Student: The target is a bacterial G domain-containing protein, with this sequence: MKDNAENDLPQVGIVGPCTAGKSTLINRLRGRYNVVLRHIAQEHSYVQTMWQRINLPNWLVFLDVSYPVSMERKKLDWTPAEYEEQQRRLAHARQHADFYLMTDDLTPDQVAEKVAEFLAGKGIERF

The starting design is a 74-residue minibinder: SRFKRQLYELRSYAIKGEQEKTIEILKKMLSETDSKLNKNYLSFMLEVVQEAESMTKGVKEFVYYLVEELLEIN

Predicted complex (target, then binder):
């Protein structure tokens, strides 16, 4: 990808709690759409507005996961309090997301398909 | 690169809870970079760390993961 062409592309921010599948989604979409995909580590920032303060994305995609499913996906050993703290850090982003997706019952391919449908609705087609 | 080495130092200072060193390297990196995006990351981290009374777990985590984002960009 050319540096100048990439700088002109719309930015898609990807947020969500640990184990929601953000990196997997980005890897599946990278190189197939004319957007810049950004993993924004909002779940690790107690400043709830971080996602918009550094570089405001054109669209914000929120990938969600429930606590029980998060425990199952990567055998993540975390407490409900830790999960709820990440959700608190994400509250502002959740409220402002352009696309929200609960991933509990979706495969990585199904998640990618749903986000691709969102992008197509914005006029961004797979190439 | 020098910027990338400074990012590793920044991450190390933050993990160790060395607040003054974290501030010092952030100021140095901010003065040396001409990237607007990198400046936005660095200035935001500096704002948060300067306002913090101490390097709590939350402040350390905040800095750590913003450095991780910068490493992915650069």

How does it sit on the target?

Tutor: All the structures and binding changes here are computed predictions, not measurements. The binder uses helices 3 and 4. On helix 3, Phe44 lies against target Val47, Met50, Arg53 and Ile54, Asn40 hydrogen-bonds to the backbone of target Ile54, and Glu47 forms a salt bridge with target Arg53. Helix 4 follows the target loop from Ile40 to Val47.

Student: Binder Leu66 touches target Met50 and Ile54, while binder Glu69 rests against target Ile40 and Ala41, hydrogen-bonding to the latter's backbone. What's L66F+E69V likely to do to binding?

Tutor: Likely diminish it greatly. No reliable bound arrangement emerges. Phenylalanine may crowd the space leucine fills, and valine's side chain cannot hydrogen-bond, so either change could be responsible. The starting design remains the parent, the one we build on.

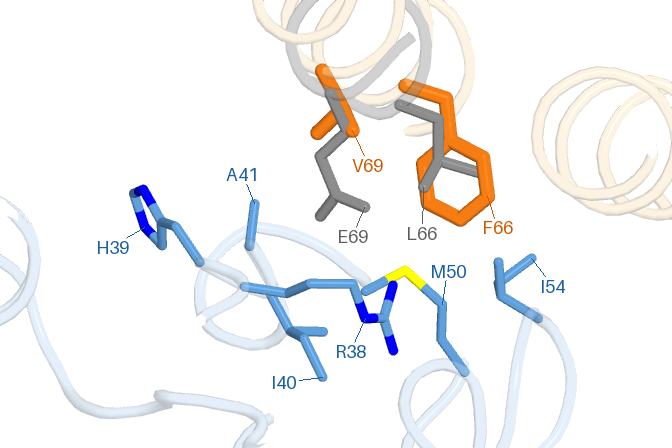
L66F+E69V near target Ile40, Ala41, Met50 and Ile54, with old side chains gray, new ones orange and target residues blue. Only one of the repeated predictions is pictured each time, with dashes for its possible hydrogen bonds; the description keeps to bonds found in a majority of the models.

Student: Binder Leu37, on helix 3, touches target Asn55, and binder Glu72 has no lasting contact. Explain what L37V+E72D does to binding.

Tutor: It leaves predicted binding about unchanged, so the parent stays. The shorter valine only grazes target Asn55, and the aspartate finds no partner. That suggests the leucine's contact contributes little.

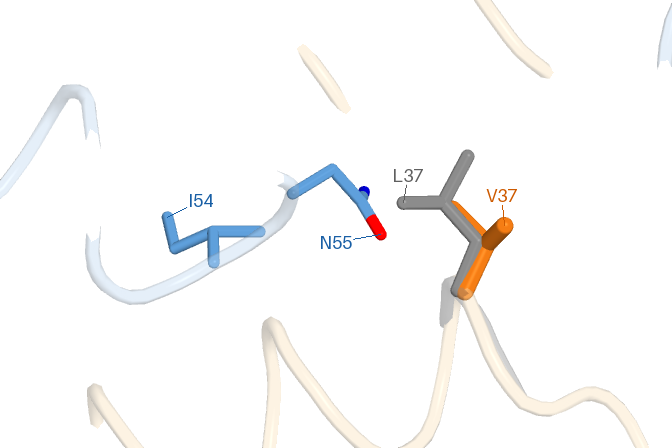
L37V beside target Ile54 and Asn55.

Student: Binder Tyr41 hydrogen-bonds to target Arg38 and touches Ile54. Binder Phe62 lies against target Ser45, Tyr46, Val47 and Met50. Would the Y41K+F62S variant bind better or worse than the parent?

Tutor: Far worse, by prediction, and it cannot be placed with confidence. Losing both rings probably removes much packing, and lysine could be repelled by target Arg38.

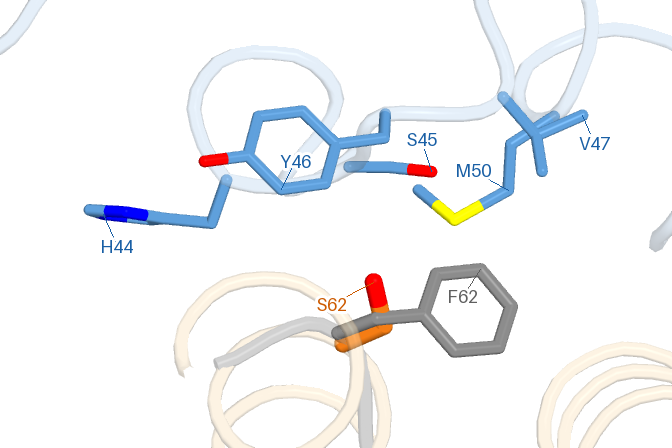
F62S beside target Ser45, Tyr46, Val47 and Met50.

Student: Binder Glu61 and Tyr65 both touch target His44. The glutamate also hydrogen-bonds to it and forms a salt bridge with target Arg89. If we make E61P+Y65H, do we lose affinity?

Tutor: Yes, predicted affinity falls sharply, leaving no dependable complex to inspect. Proline cannot supply those polar interactions and may disturb helix 4, while histidine offers less surface than tyrosine.

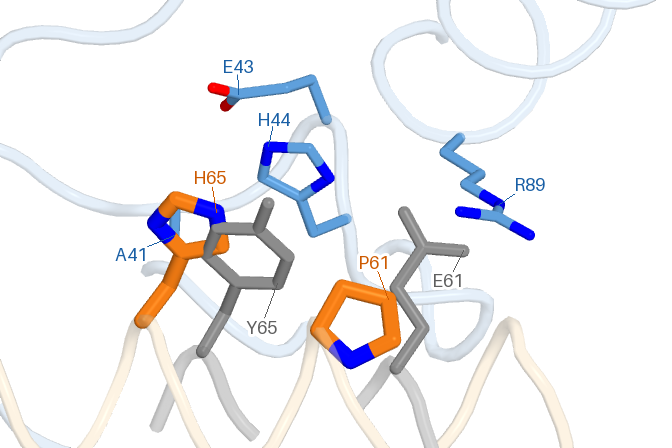
E61P+Y65H near target His44 and Arg89.

Student: What's E61D+E69M likely to do? The first glutamate holds target His44 and Arg89, the second target Ile40 and Ala41.

Tutor: Likely diminish binding. Binder Asp61 keeps the salt bridge but loses target His44. Binder Met69 keeps the packing but loses the backbone hydrogen bond. Glutamate's reach may matter at one site and its hydrogen bonding at the other.

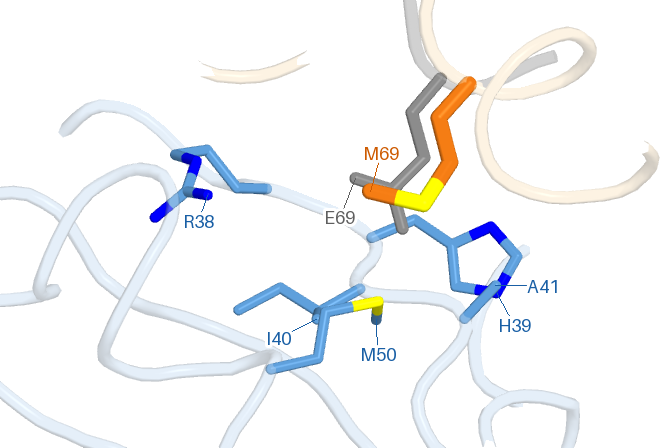
E69M near target Ile40 and Ala41.

Student: Binder Lys57 has no stable contact, while binder Phe62 covers target Ser45, Tyr46, Val47 and Met50. Explain what K57L+F62Q does.

Tutor: It enhances predicted binding, and this variant becomes the parent. Binder Gln62 nestles against target Ser45 and Tyr46 and hydrogen-bonds to both, so a polar amide may suit this loop. Binder Leu57 has no regular partner, but could contribute by stabilizing its helix.

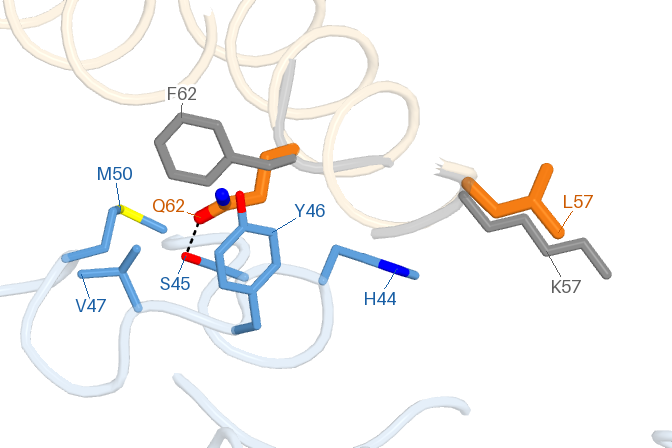
K57L+F62Q with target Ser45, Tyr46 and their neighbors.

Student: Binder Glu20, on helix 2, makes no lasting contact. Binder Phe44 meets target Val47, Met50, Arg53 and Ile54. Would E20D+F44V bind better or worse than the new parent?

Tutor: It is predicted to bind far worse, with no trustworthy placement. The likelier cause is valine, which is too small to cover that largely hydrophobic patch and less comfortable in a helix.

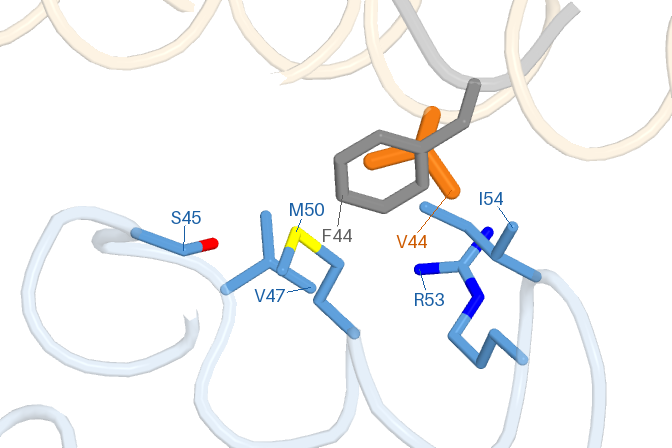
F44V facing target Val47, Met50, Arg53 and Ile54.

Student: If we make F44Q+Q62V, replacing that same ring and the glutamine bonded to target Ser45 and Tyr46, do we lose affinity?

Tutor: Yes, computed affinity drops steeply, and the bound position becomes uncertain. Plausibly, glutamine is a poor match for the greasy patch, while valine gives up the loop's hydrogen bonds.

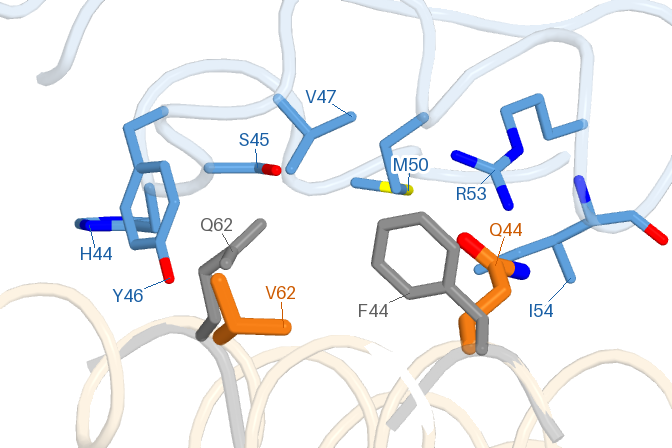
F44Q+Q62V laid onto the parent's pose, near target Ser45, Tyr46, Met50 and Ile54.

Student: What's F44V+E61D likely to do? It shrinks the side chain over target Met50 and Ile54 and the one reaching target His44 and Arg89.

Tutor: Likely weaken binding severely. No convincing complex forms in the prediction, so I can only infer that the shorter side chains loosen the grip of both helices.

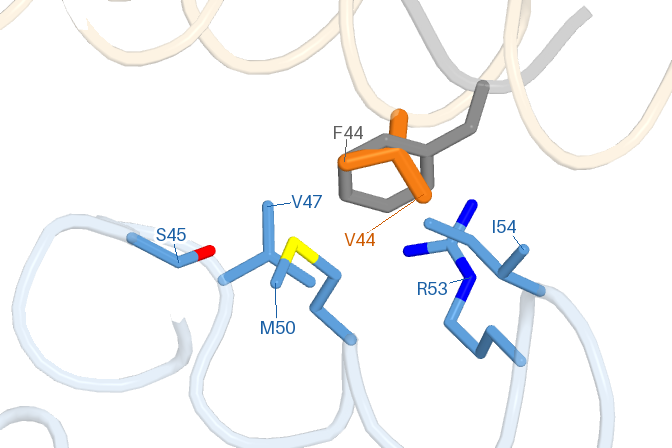
F44V with target Val47, Met50, Arg53 and Ile54.

Student: Binder Tyr41 contacts target Arg38 and Ile54, and binder Glu61 contacts target His44 and Arg89. Would Y41M+E61P bind better or worse than the parent?

Tutor: Much worse, as modelled. Methionine still touches target Ile54 but loses the Arg38 hydrogen bond, and proline merely brushes target His44. Elsewhere, binder Val59 leaves target Tyr46, binder Tyr65 picks up target Ala41, and binder Glu69 trades its Ile40 contact and Ala41 hydrogen bond for a salt bridge with target Arg38. This suggests helix 4 shifts along the loop.

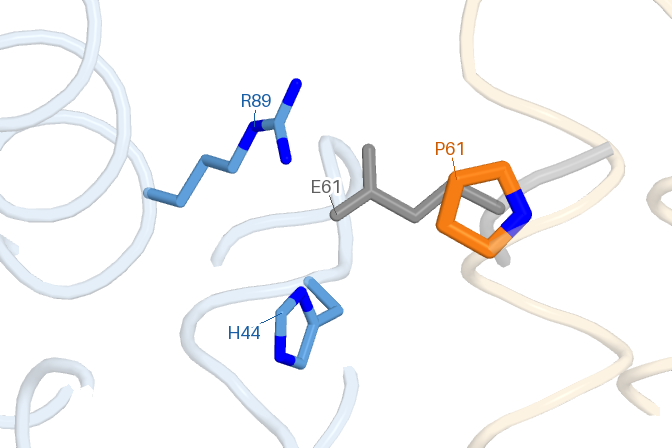
E61P beside target His44 and Arg89.

Student: Binder Val59 touches target Tyr46, and binder Gln62 hydrogen-bonds to target Ser45 and Tyr46. If we make V59Y+Q62V, do we lose affinity?

Tutor: No, predicted affinity is about the same, and we keep the parent. Binder Tyr59 hardly reaches target Tyr46, while binder Val62 touches both loop residues without hydrogen bonds. Those bonds seem dispensable here, which points to F44Q as the main problem in F44Q+Q62V.

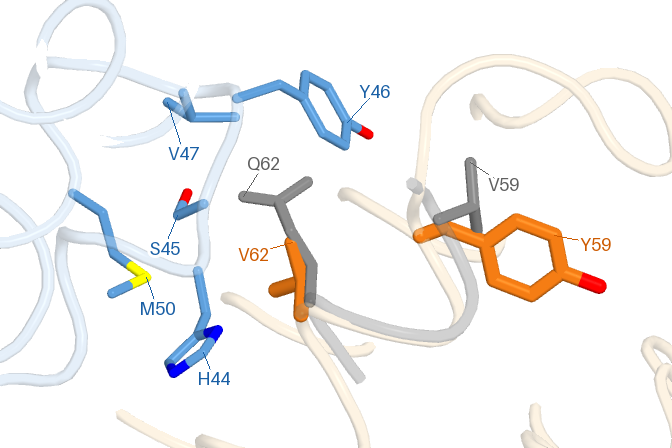
V59Y+Q62V near target Ser45 and Tyr46.

Student: Binder Gly58 just skims target Tyr46, and binder Gln62 still bonds to target Ser45 and Tyr46. Explain what G58P+Q62N does.

Tutor: It enhances modelled binding and becomes the parent. Binder Pro58 sits against target Tyr46, while binder Asn62 keeps contact and a hydrogen bond with target Ser45 alone. Proline often pairs well with aromatic rings and may stiffen this early part of helix 4, though the two changes' contributions cannot be separated.

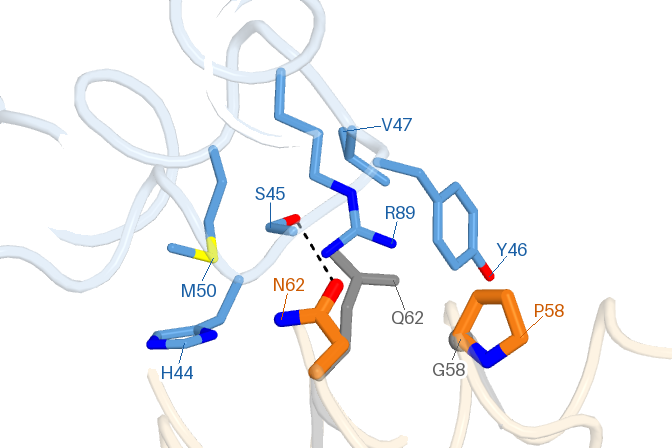
G58P+Q62N near target Ser45 and Tyr46.

Student: Binder Ser43, on helix 3, has no consistent partner, and binder Glu69 holds target Ile40 and Ala41. What's S43E+E69H likely to do to this parent?

Tutor: Likely diminish binding greatly. Binder Glu43 gains no contact, binder His69 only grazes target His39, and binder Glu61 loses target His44. Removing the backbone hydrogen bond may unseat helix 4, although the added glutamate could also matter.

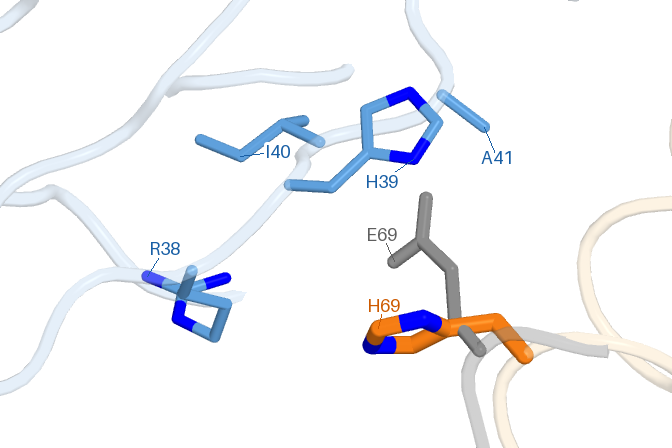
E69H near target His39, Ile40 and Ala41.

Student: Explain what E61D+E69M does on this parent, where the glutamates still engage target His44 and Arg89, and Ile40 and Ala41, respectively.

Tutor: It strongly impairs predicted binding. Methionine again packs without the hydrogen bond, and now aspartate scarcely reaches either target His44 or Arg89. The missing salt bridge may explain why the penalty is larger than before.

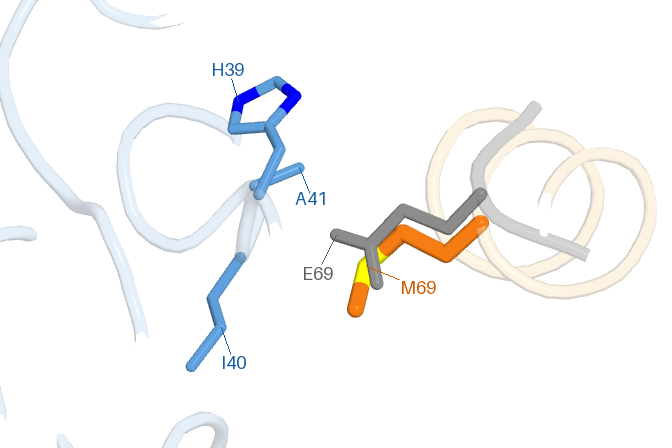
E69M beside target His39, Ile40 and Ala41.

Student: Binder Phe44 covers the patch around target Met50, and binder Asn62 bonds to target Ser45. Would F44V+N62Q bind better or worse than the parent?

Tutor: Far worse is the prediction, with no reliable binding geometry. Glutamine serves an earlier parent well at position 62, so suspicion again falls on losing the ring.

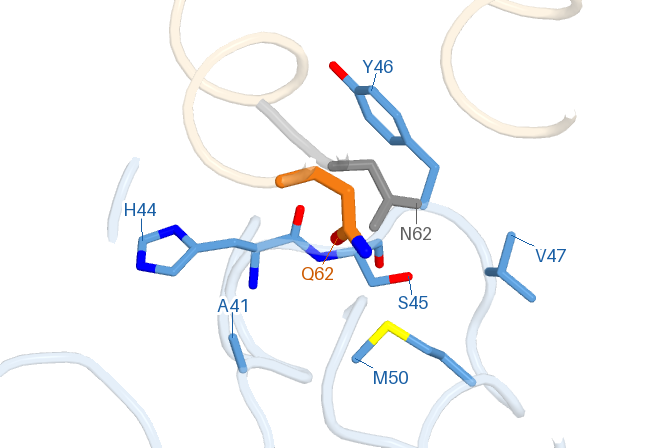
N62Q near target Ser45, Tyr46 and Met50.

Student: With binder Asn62 bonded to target Ser45 and binder Glu69 to target Ala41, do we lose affinity by making N62Q+E69H?

Tutor: Yes, expected affinity falls a long way. Glutamine preserves the contact and hydrogen bond with target Ser45. Histidine touches target Ala41 but loses the backbone bond and target Ile40, making it the likelier cause.

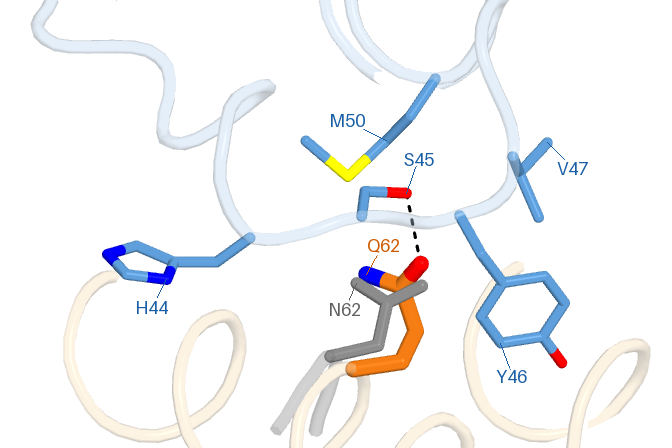
N62Q beside target His44, Ser45 and Tyr46.

Student: Which design comes out best overall?

Tutor: The one carrying K57L+G58P+F62N, predicted to bind far better than the start, with a confidently modelled interface. Its sequence is: SRFKRQLYELRSYAIKGEQEKTIEILKKMLSETDSKLNKNYLSFMLEVVQEAESMTLPVKENVYYLVEELLEIN

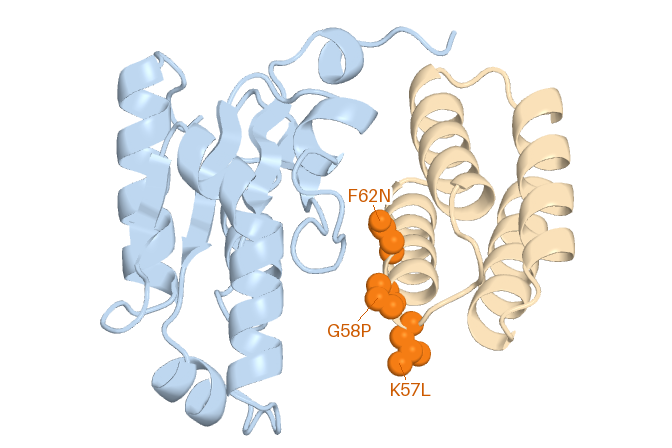
The whole final complex, with the target pale blue, the binder pale orange and the side chains of K57L+G58P+F62N as orange spheres.

Student: So what does this target want from a binder?

Tutor: On helix 3, the predictions favor a large hydrophobic side chain, Phe44, over target Val47, Met50, Arg53 and Ile54. Binder Tyr41 and Leu66 add packing there, and binder Asn40 and Glu47 add polar contacts whose importance is untested.

On helix 4, they favor full-length glutamates: Glu61 for target His44 and Arg89, and Glu69 for the backbone of target Ala41. They also favor binder Pro58 against target Tyr46 together with a small amide, Asn62, at target Ser45, although position 62 accepts some variety.

They disfavor variants that make binder Phe44 small or polar, shorten Glu61 or turn it into proline, or remove Glu69's hydrogen bond. Since the changes all come in pairs, these preferences are inferences, firmest where different variants agree.